User: A histidine flanked by methionines marks this site on the copper chaperone PCu(A)C from Hyphomonadaceae.

The target sequence is: MLRSILLASLTLGLVACGGPSSEPTDTASDATVTPGAAFEVTGAFVRPPQNGRPNTAAYFTITSHIDSDASIVGVSTDGSETAELHTHAMSDGMMRMRQVQSVDLPAGGSMDFQPLGHHVMMFRVSDETVEGSSVTITLDIFHDDETEQVTFEAPVQLQN

The starting nanobody is: EVQLVESGGGLVQPGGSLRLSCAASGFTFSLRALYWVRQAPGKGLEWVATITSKRGNTYYVDSVKGRFTISRDNAKKSLYLQMNSLRAEDTAVYYCARDEGEDDFGYDGEQKLDYRGQGTLVTVSS

Folding the sequences together gives this model.
């Protein structure tokens, strides 16, 4: 019979009784890793307004990671008063732009918004839309009978 | 004064390759964005590819992405289009062009392209 062990057991009993589980937020810090985004935007930029013109364009690549076809049906930005979806078409040796109501984004596909192709026109750019700044662009993407918003930043930078 | 002279066209089988060249003179070649455009029989002019002056960024119409490569040699004042995996729908007269606009790429709505050569015929026939 070990009476010294009984005193040690009482000490351990107090420590065990007082030991806090400090881990309520490990669930929060180890919370479910957010799945990859349904749509990914890369290579975004806005041309600085040139020649005193109040308008400019934004360019980017958007990739769909979903199994259904989607359509880009709207755009907004804090860099200008209004923004529109546009494309170019060649006619009689002229590249002419036209507003479009939507841009198709096939399931699992990519769409380039590039010079001479699809782009976001920005009308009446803000005074803060200058080279070295950044703007926020939001796309409205319709798929599966719902509209989802995708928001990204685009640096304002000169082209070549 | 300004000259753009295309060469390298010909008859190829589907899946074949061609390399087009454009010799340029009469302007400061290194300061201009350059273009390839094409006109298929009975069709309007179609933009194919662009290469910028400063950084050499390249842009392509969707139908040729991954198959065509635009490049430039400023020392030789030459523009190139490497065309791989050719298809019947690539049959066209190909022209090189430069911009005439005040803006890079005419992002304000319109871009007038200056194409002056006779073009070079590419025929893709099975």
């Amino acid at each position: 019979m070990l009476r010294s062990i009984l005193l040690a057991s009482l000490t351990l009993g107090l420590v065990a009784c007082g030991g806090p589980s400090s881990e309520p937020t490990d669930t929060a810090s180890d919370a479910t890793v957010t799945p990859g985004a349904a749509f990914e935007v890369t290579g975004a930029f806005v041309r600085p307004p040139q020649n005193g013109r109040p308008n400019t364009a934004a360019y980017f690549t958007i990739t769909s990671h979903i199994d259904s076809d989607a359509s880009i049906v709207g755009v907004s930005t804090d860099g200008s008063e209004t923004a529109e979806l546009h494309t170019h078409a060649m006619s009689d040796g002229m590249m002419r732009m036209r507003q479009v109501q939507s841009v198709d984004l096939p399931a699992g596909g990519s769409m380039d918004f590039q010079p001479l192709g699809h782009h976001v026109m920005m009308f009446r750019v803000s005074d803060e839309t200058v080279e070295g700044s950044s703007v926020t662009i939001t796309l409205d993407i319709f798929h599966d009978d719902e509209t989802e918003q995708v928001t990204f930043e685009a640096p304002v930078q000169l082209q070549n | 004064e300004v000259q753009l002279v295309e060469s390298g066209g010909g008859l190829v089988q589907p899946g074949g390759s061609l390399r087009l060249s454009c010799a340029a003179s009469g302007f400061t070649f290194s300061l201009r964005a350059l273009y390839w455009v094409r006109q298929a029989p009975g069709k309007g002019l179609e933009w194919v590819a662009t290469i910028t002056s400063k950084r050499g960024n390249t842009y392509y119409v969707d139908s040729v992405k991954g198959r065509f490569t635009i490049s430039r040699d400023n020392a030789k004042k030459s523009l190139y289009l490497q065309m791989n995996s050719l298809r019947a729908e690539d049959t066209a007269v190909y022209y090189c062009a430069r911009d005439e606009g005040e803006d890079d790429f005419g992002y304000d709505g319109e871009q007038k392209l200056d194409y002056r050569g006779q073009g070079t015929l590419v025929t893709v026939s099975s």

How do they meet?

Reply: Every structure and outcome here is computed, not measured. Numbering runs sequentially along each chain, without an antibody scheme.

That histidine, target H88, lies beside the binder's CDR3 loop, which pairs backbones with target G93 and M95 and forms salt bridges with target R53 and R96. The binder's framework covers target M90, while binder Y35, W47 and T50 surround target L116.

User: In the first trial, how does Y59H with G109I fare against the starting design?

Reply: It is predicted to fare far worse. In the starting binder, Y59 in CDR2 rests on target P115, and G109 in CDR3 grazes target H88, M95 and M97. The variant cannot be placed reliably, so its contacts are unknown and neither mutation can be singled out. The start remains the working design.

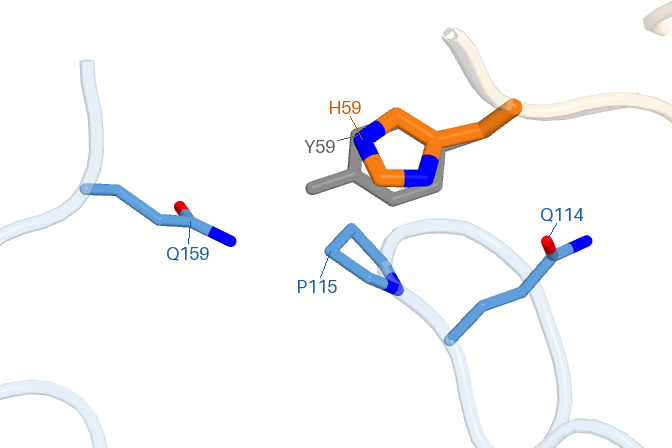
Y59H overlaid on the earlier pose, with the old side chain gray, the new one orange and target Q114, P115 and Q159 blue. Here and below, any dashes link polar atoms that lie close in one sampled model; a bond that most other predictions lack is treated as absent in the text.

User: Is G106D with E110D likely to harm binding?

Reply: No, a large benefit is predicted. In CDR3, G106 only brushes target H88, whereas D106 forms a salt bridge with target R53. The shorter D110 gives up E110's packing on target M94 and salt bridge to R96, but still touches R96 and hydrogen-bonds to the M97 backbone. Binder D108 also gains a bridge to target R47, and binder G109 a backbone bond to target H88. Added negative charge plausibly suits these arginines, though the credit cannot be divided. Both mutations enter the working design.

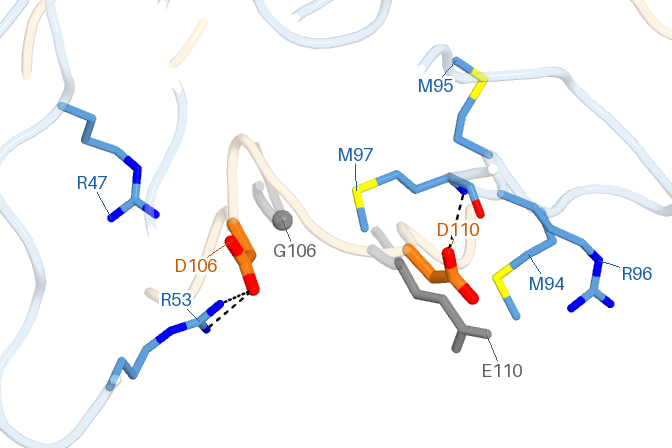
G106D and E110D with target R47, R53 and M94 through M97.

User: Does R55G make a better or a worse binder?

Reply: A worse one, by prediction. Binder R55, in CDR2, lies against target L158, while glycine keeps no stable contact, so the long side chain probably supplies useful packing. Binder K65 also loses a hydrogen bond to target Q114. R55 stays.

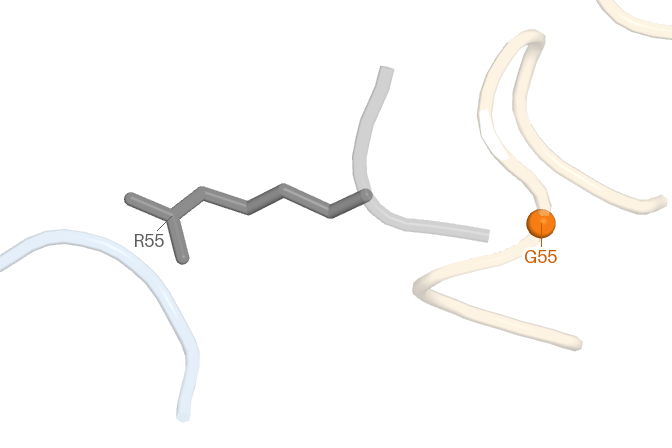
R55G, with the old binder overlaid on the new pose.

User: Should D108I count as a gain-of-binding mutation?

Reply: No, predicted binding is about the same. This CDR3 position trades its salt bridge with target R47 for packing on T56 and A57, still touching M121, and binder K65 loses its bond to target Q114. Gains and losses seem to cancel, and the working design is unchanged.

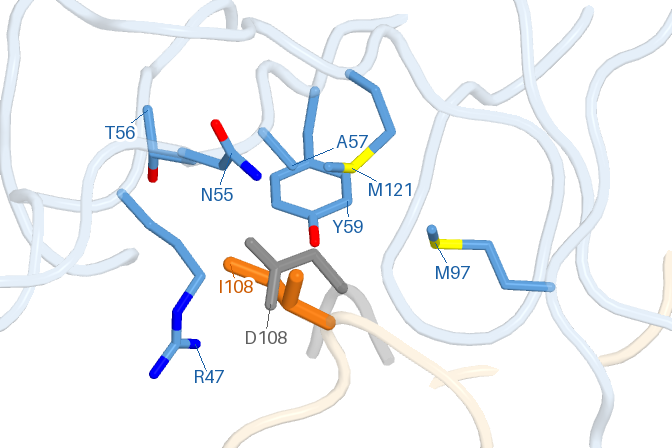
D108I with target R47, T56, A57 and M121.

User: Is binding gained or reduced with R55F?

Reply: Greatly reduced, in the prediction. Phenylalanine fails to keep arginine's contact with target L158, so hydrophobic bulk appears to be no substitute. The contacts do not explain why the drop exceeds glycine's. R55 stays.

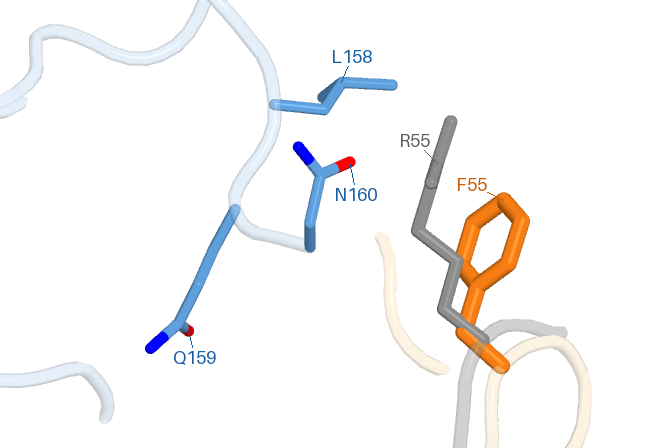
R55F with target L158, Q159 and N160.

User: How does F105D fare against the working design?

Reply: It is predicted to fare far better. In CDR3, F105 leans on target L116, while D105 only skims target R47 and Q50. The new contacts arise elsewhere: binder D104 bonds through its backbone to target Q50, binder D106 meets target R47, and binder W47 reaches target M90. An acid may let the loop settle toward this basic patch. F105D is carried forward.

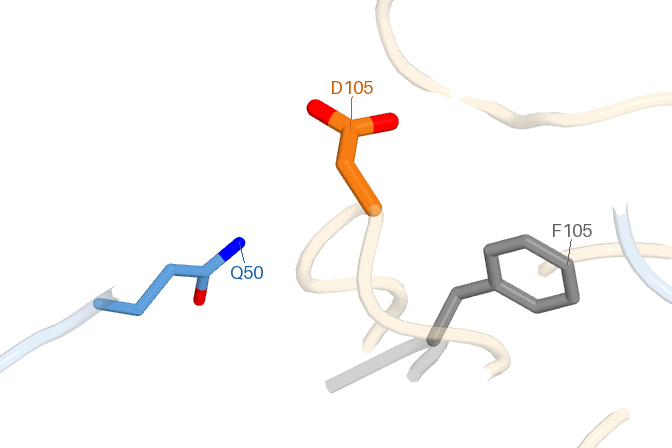
F105D near target Q50, with the old binder overlaid on the new pose.

User: Is Y35F with G109L likely to be harmful?

Reply: Yes, it is expected to be very harmful. In CDR1, F35 keeps little of tyrosine's contact with target L116. Binder L109 retains the backbone bond to target H88, but the contacts just gained by binder D104 and D106 disappear. A side chain at 109 may disturb the loop, though this trial cannot separate the mutations. Neither is kept.

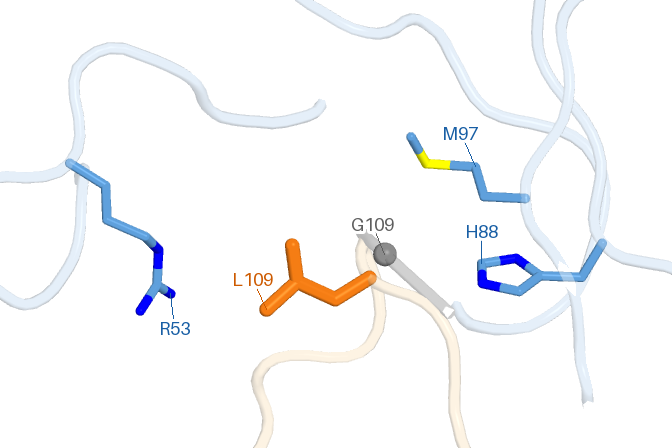
G109L with target R53, H88 and M97.

User: Does D108Q make the binder better or worse?

Reply: Neither; predicted binding stays comparable. Glutamine drops the salt bridge to target R47 and adds T56 to its contacts with A57 and M121. Binder D105 picks up a bridge to that arginine, which may compensate. The mutation is not adopted.

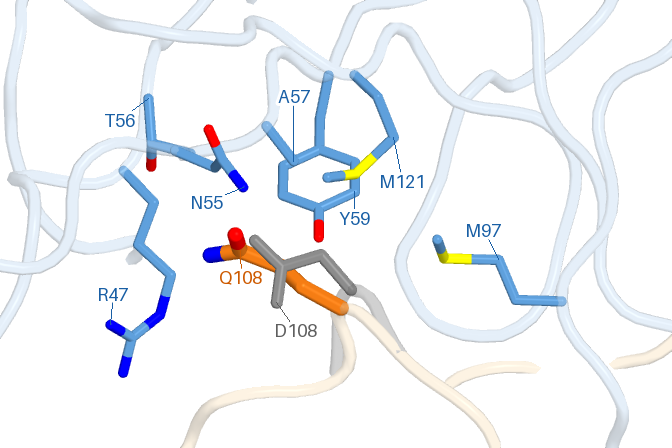
D108Q with target R47, T56, A57 and M121.

User: Should D110S be considered a gain-of-binding variant?

Reply: No, it is predicted to lose heavily. Binder D110 now touches target M94, forms a salt bridge with R96 and bonds to the M97 backbone. Serine, shorter and uncharged, scarcely reaches that strand, which suggests the carboxylate anchors the loop there. D110 stays.

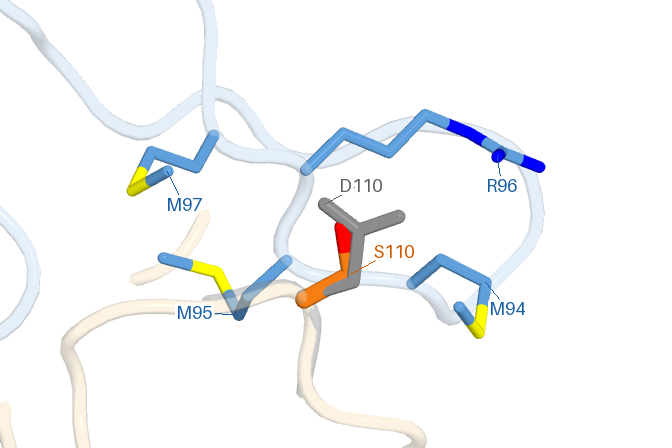
D110S with target M94, M95, R96 and M97.

User: Is binding gained or reduced with D108I on the present working design?

Reply: Gained, according to the prediction. Isoleucine again exchanges the bridge to target R47 for packing across T56, A57 and M121. This time, the backbones of binder D104 and D105 bond to that arginine, and binder Y115 bonds to target G93. With D105 present, the charge at 108 may be dispensable. Glutamine reaches the same residues without a gain, so nonpolar character probably helps. D108I joins the working design.

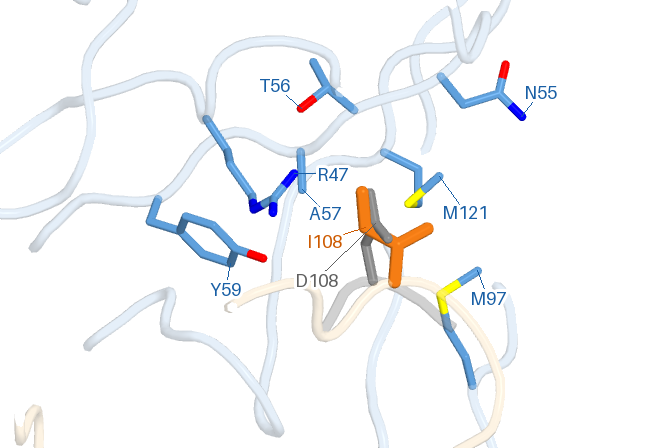
D108I with target R47, T56, A57 and M121.

User: How does Q111L compare with the working design?

Reply: It is predicted to fare worse. In CDR3, both residues pair backbones with target M95, but only glutamine also packs against it. Binder R55 loses a bond to the target Q159 backbone as well. These losses apparently outweigh new packing by binder N57 and L113, so Q111 stays.

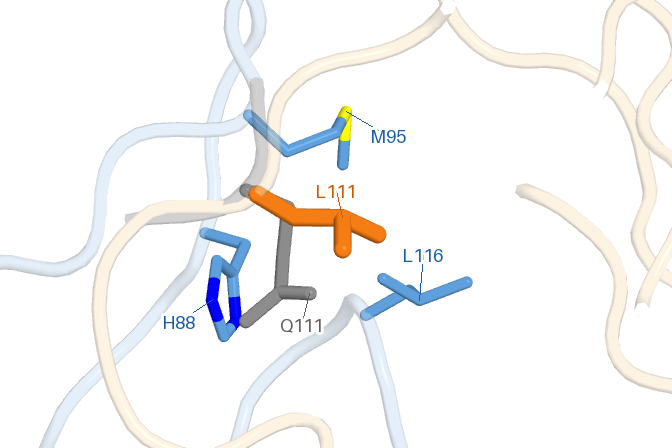
Q111L with target H88, M95 and L116.

User: Is Y107L likely to hurt binding?

Reply: No, it is expected to be neutral. Leucine covers target P115 and L116 as the CDR3 tyrosine does, suggesting that this contact needs no aromatic ring. The working design keeps Y107.

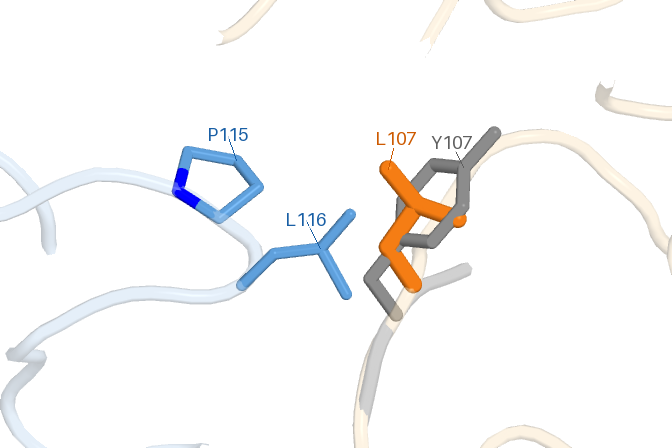
Y107L with target P115 and L116.

User: Does Y107L with D110L give a better or a worse binder?

Reply: A far worse one, as modelled. No trustworthy pose emerges, so new contacts cannot be read. Since Y107L alone is neutral, D110L is the likely cause: leucine cannot reproduce aspartate's bonds to target R96 and M97. The pair is dropped.

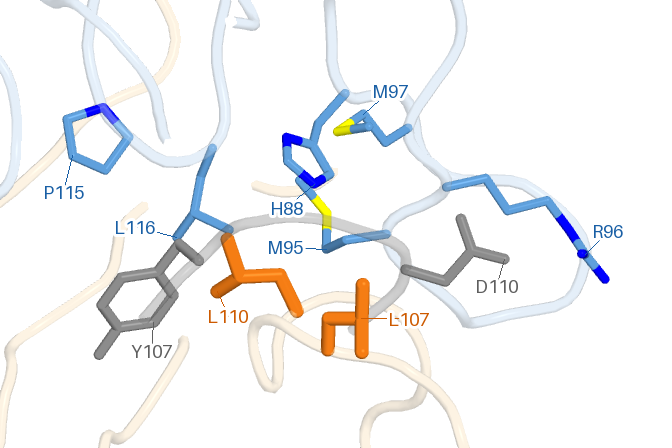
Y107L and D110L overlaid on the earlier pose, with target R96, M97, P115 and L116.

User: Is Y107M with D110K a gain-of-binding variant?

Reply: No, computed binding falls steeply. Binder M107 keeps target L116 but loses P115. Binder K110 lies against target M94 and R96 without the salt bridge or the bond to M97. A positive charge beside arginine is probably unfavorable, though both mutations may contribute. Neither is kept.

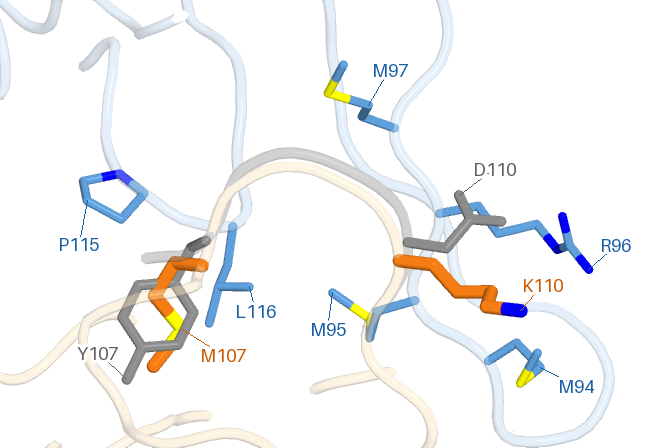
Y107M and D110K with target M94, R96, M97, P115 and L116.

User: Is binding gained or reduced with Y107H and G109Q?

Reply: Sharply reduced, by prediction. Binder H107 still meets target P115 and L116, and binder Q109 keeps the backbone bond to target H88, so their own contacts do not explain it. Elsewhere, binder Y35, D104 and Y115 lose contacts while others form, perhaps reflecting a shifted loop. The working design stands.

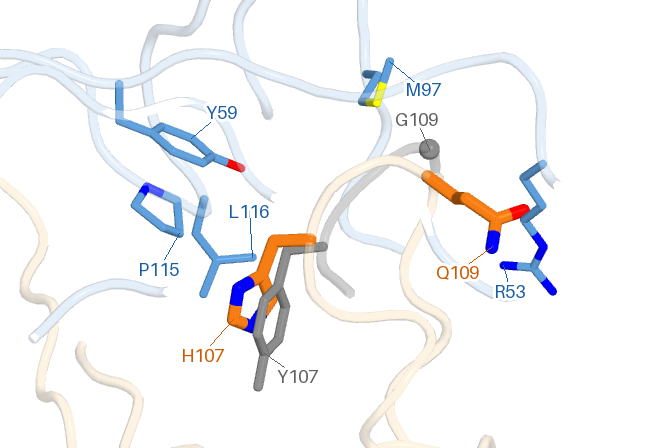
Y107H and G109Q with target R53, M97, P115 and L116.

User: How does Y59N with D110Y fare?

Reply: It is predicted to fare far worse. Binder Y59 spans target Q114, P115 and Q159, hydrogen-bonding to the last, while binder D110 holds target R96 and M97. The variant has no dependable pose. Losing either the ring or the charge could be responsible, and neither mutation is kept.

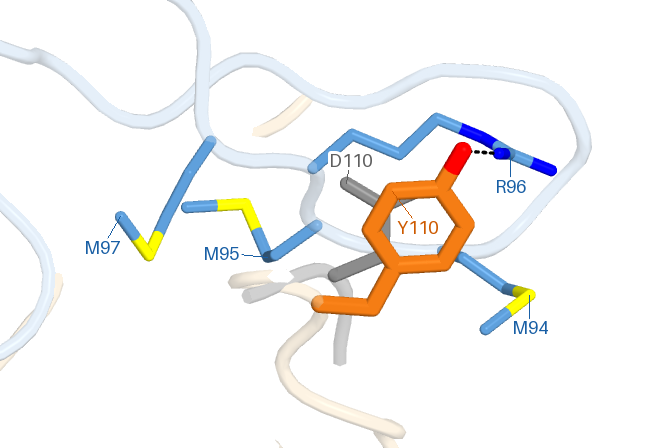
D110Y with target M94, M95, R96 and M97.

User: Is Y35R with Y115E likely to harm binding?

Reply: Yes, severe harm is predicted. Binder R35 hardly reaches target L116, where tyrosine packs. In CDR3, E115 loses tyrosine's packing and hydrogen bond at target G93. Charged residues may suit these uncharged partners poorly, but their separate effects are unknown. Both are set aside.

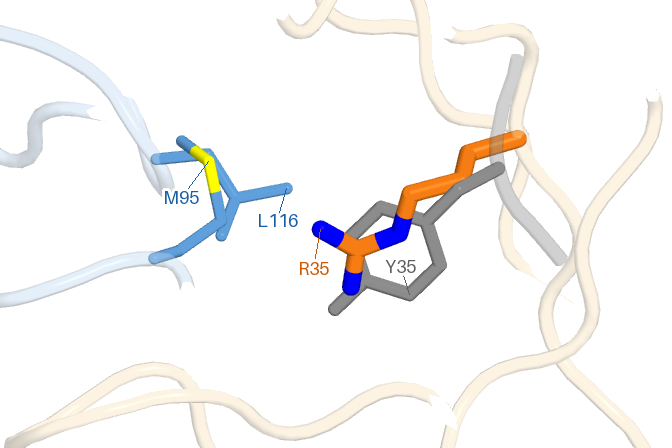
Y35R with target M95 and L116.

User: Which design is best overall?

Reply: The one carrying F105D, G106D, D108I and E110D. It has a confidently modelled interface and is predicted to bind far better than the start.

Its sequence is: EVQLVESGGGLVQPGGSLRLSCAASGFTFSLRALYWVRQAPGKGLEWVATITSKRGNTYYVDSVKGRFTISRDNAKKSLYLQMNSLRAEDTAVYYCARDEGEDDDDYIGDQKLDYRGQGTLVTVSS

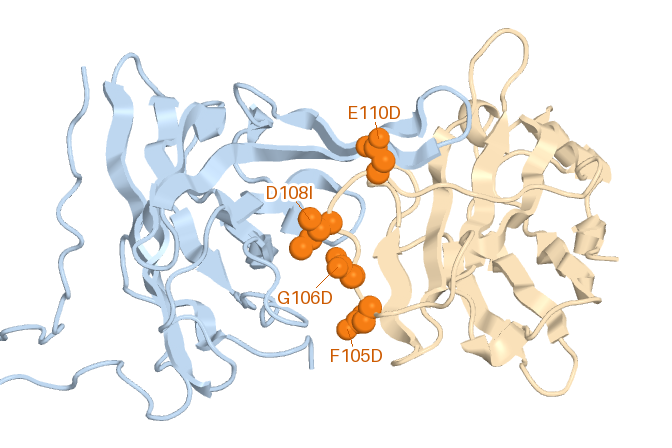
The whole final complex, with the target pale blue, the binder pale orange and side chains that differ from the start as orange spheres.

User: What does this target want from a binder?

Reply: The predictions favor an acidic CDR3 facing target R47, R53 and R96. Single mutations support aspartate at binder positions 105 and 110, while D106 is supported only as part of a pair. Once D105 is present, they favor isoleucine at 108, against target T56, A57 and M121.

Around that loop, binder Y35, W47, Y59 and Y107 cover target M90, M95, P115 and L116, with leucine tolerated at 107. Binder R55 and Q111 are best retained, apparently for their packing on target L158 and M95.

The predictions disfavor removing the acid at binder position 110. They also suggest keeping glycine at 109, beside target H88, and the binder's tyrosines at 35, 59 and 115, although those four are only ever replaced alongside another mutation.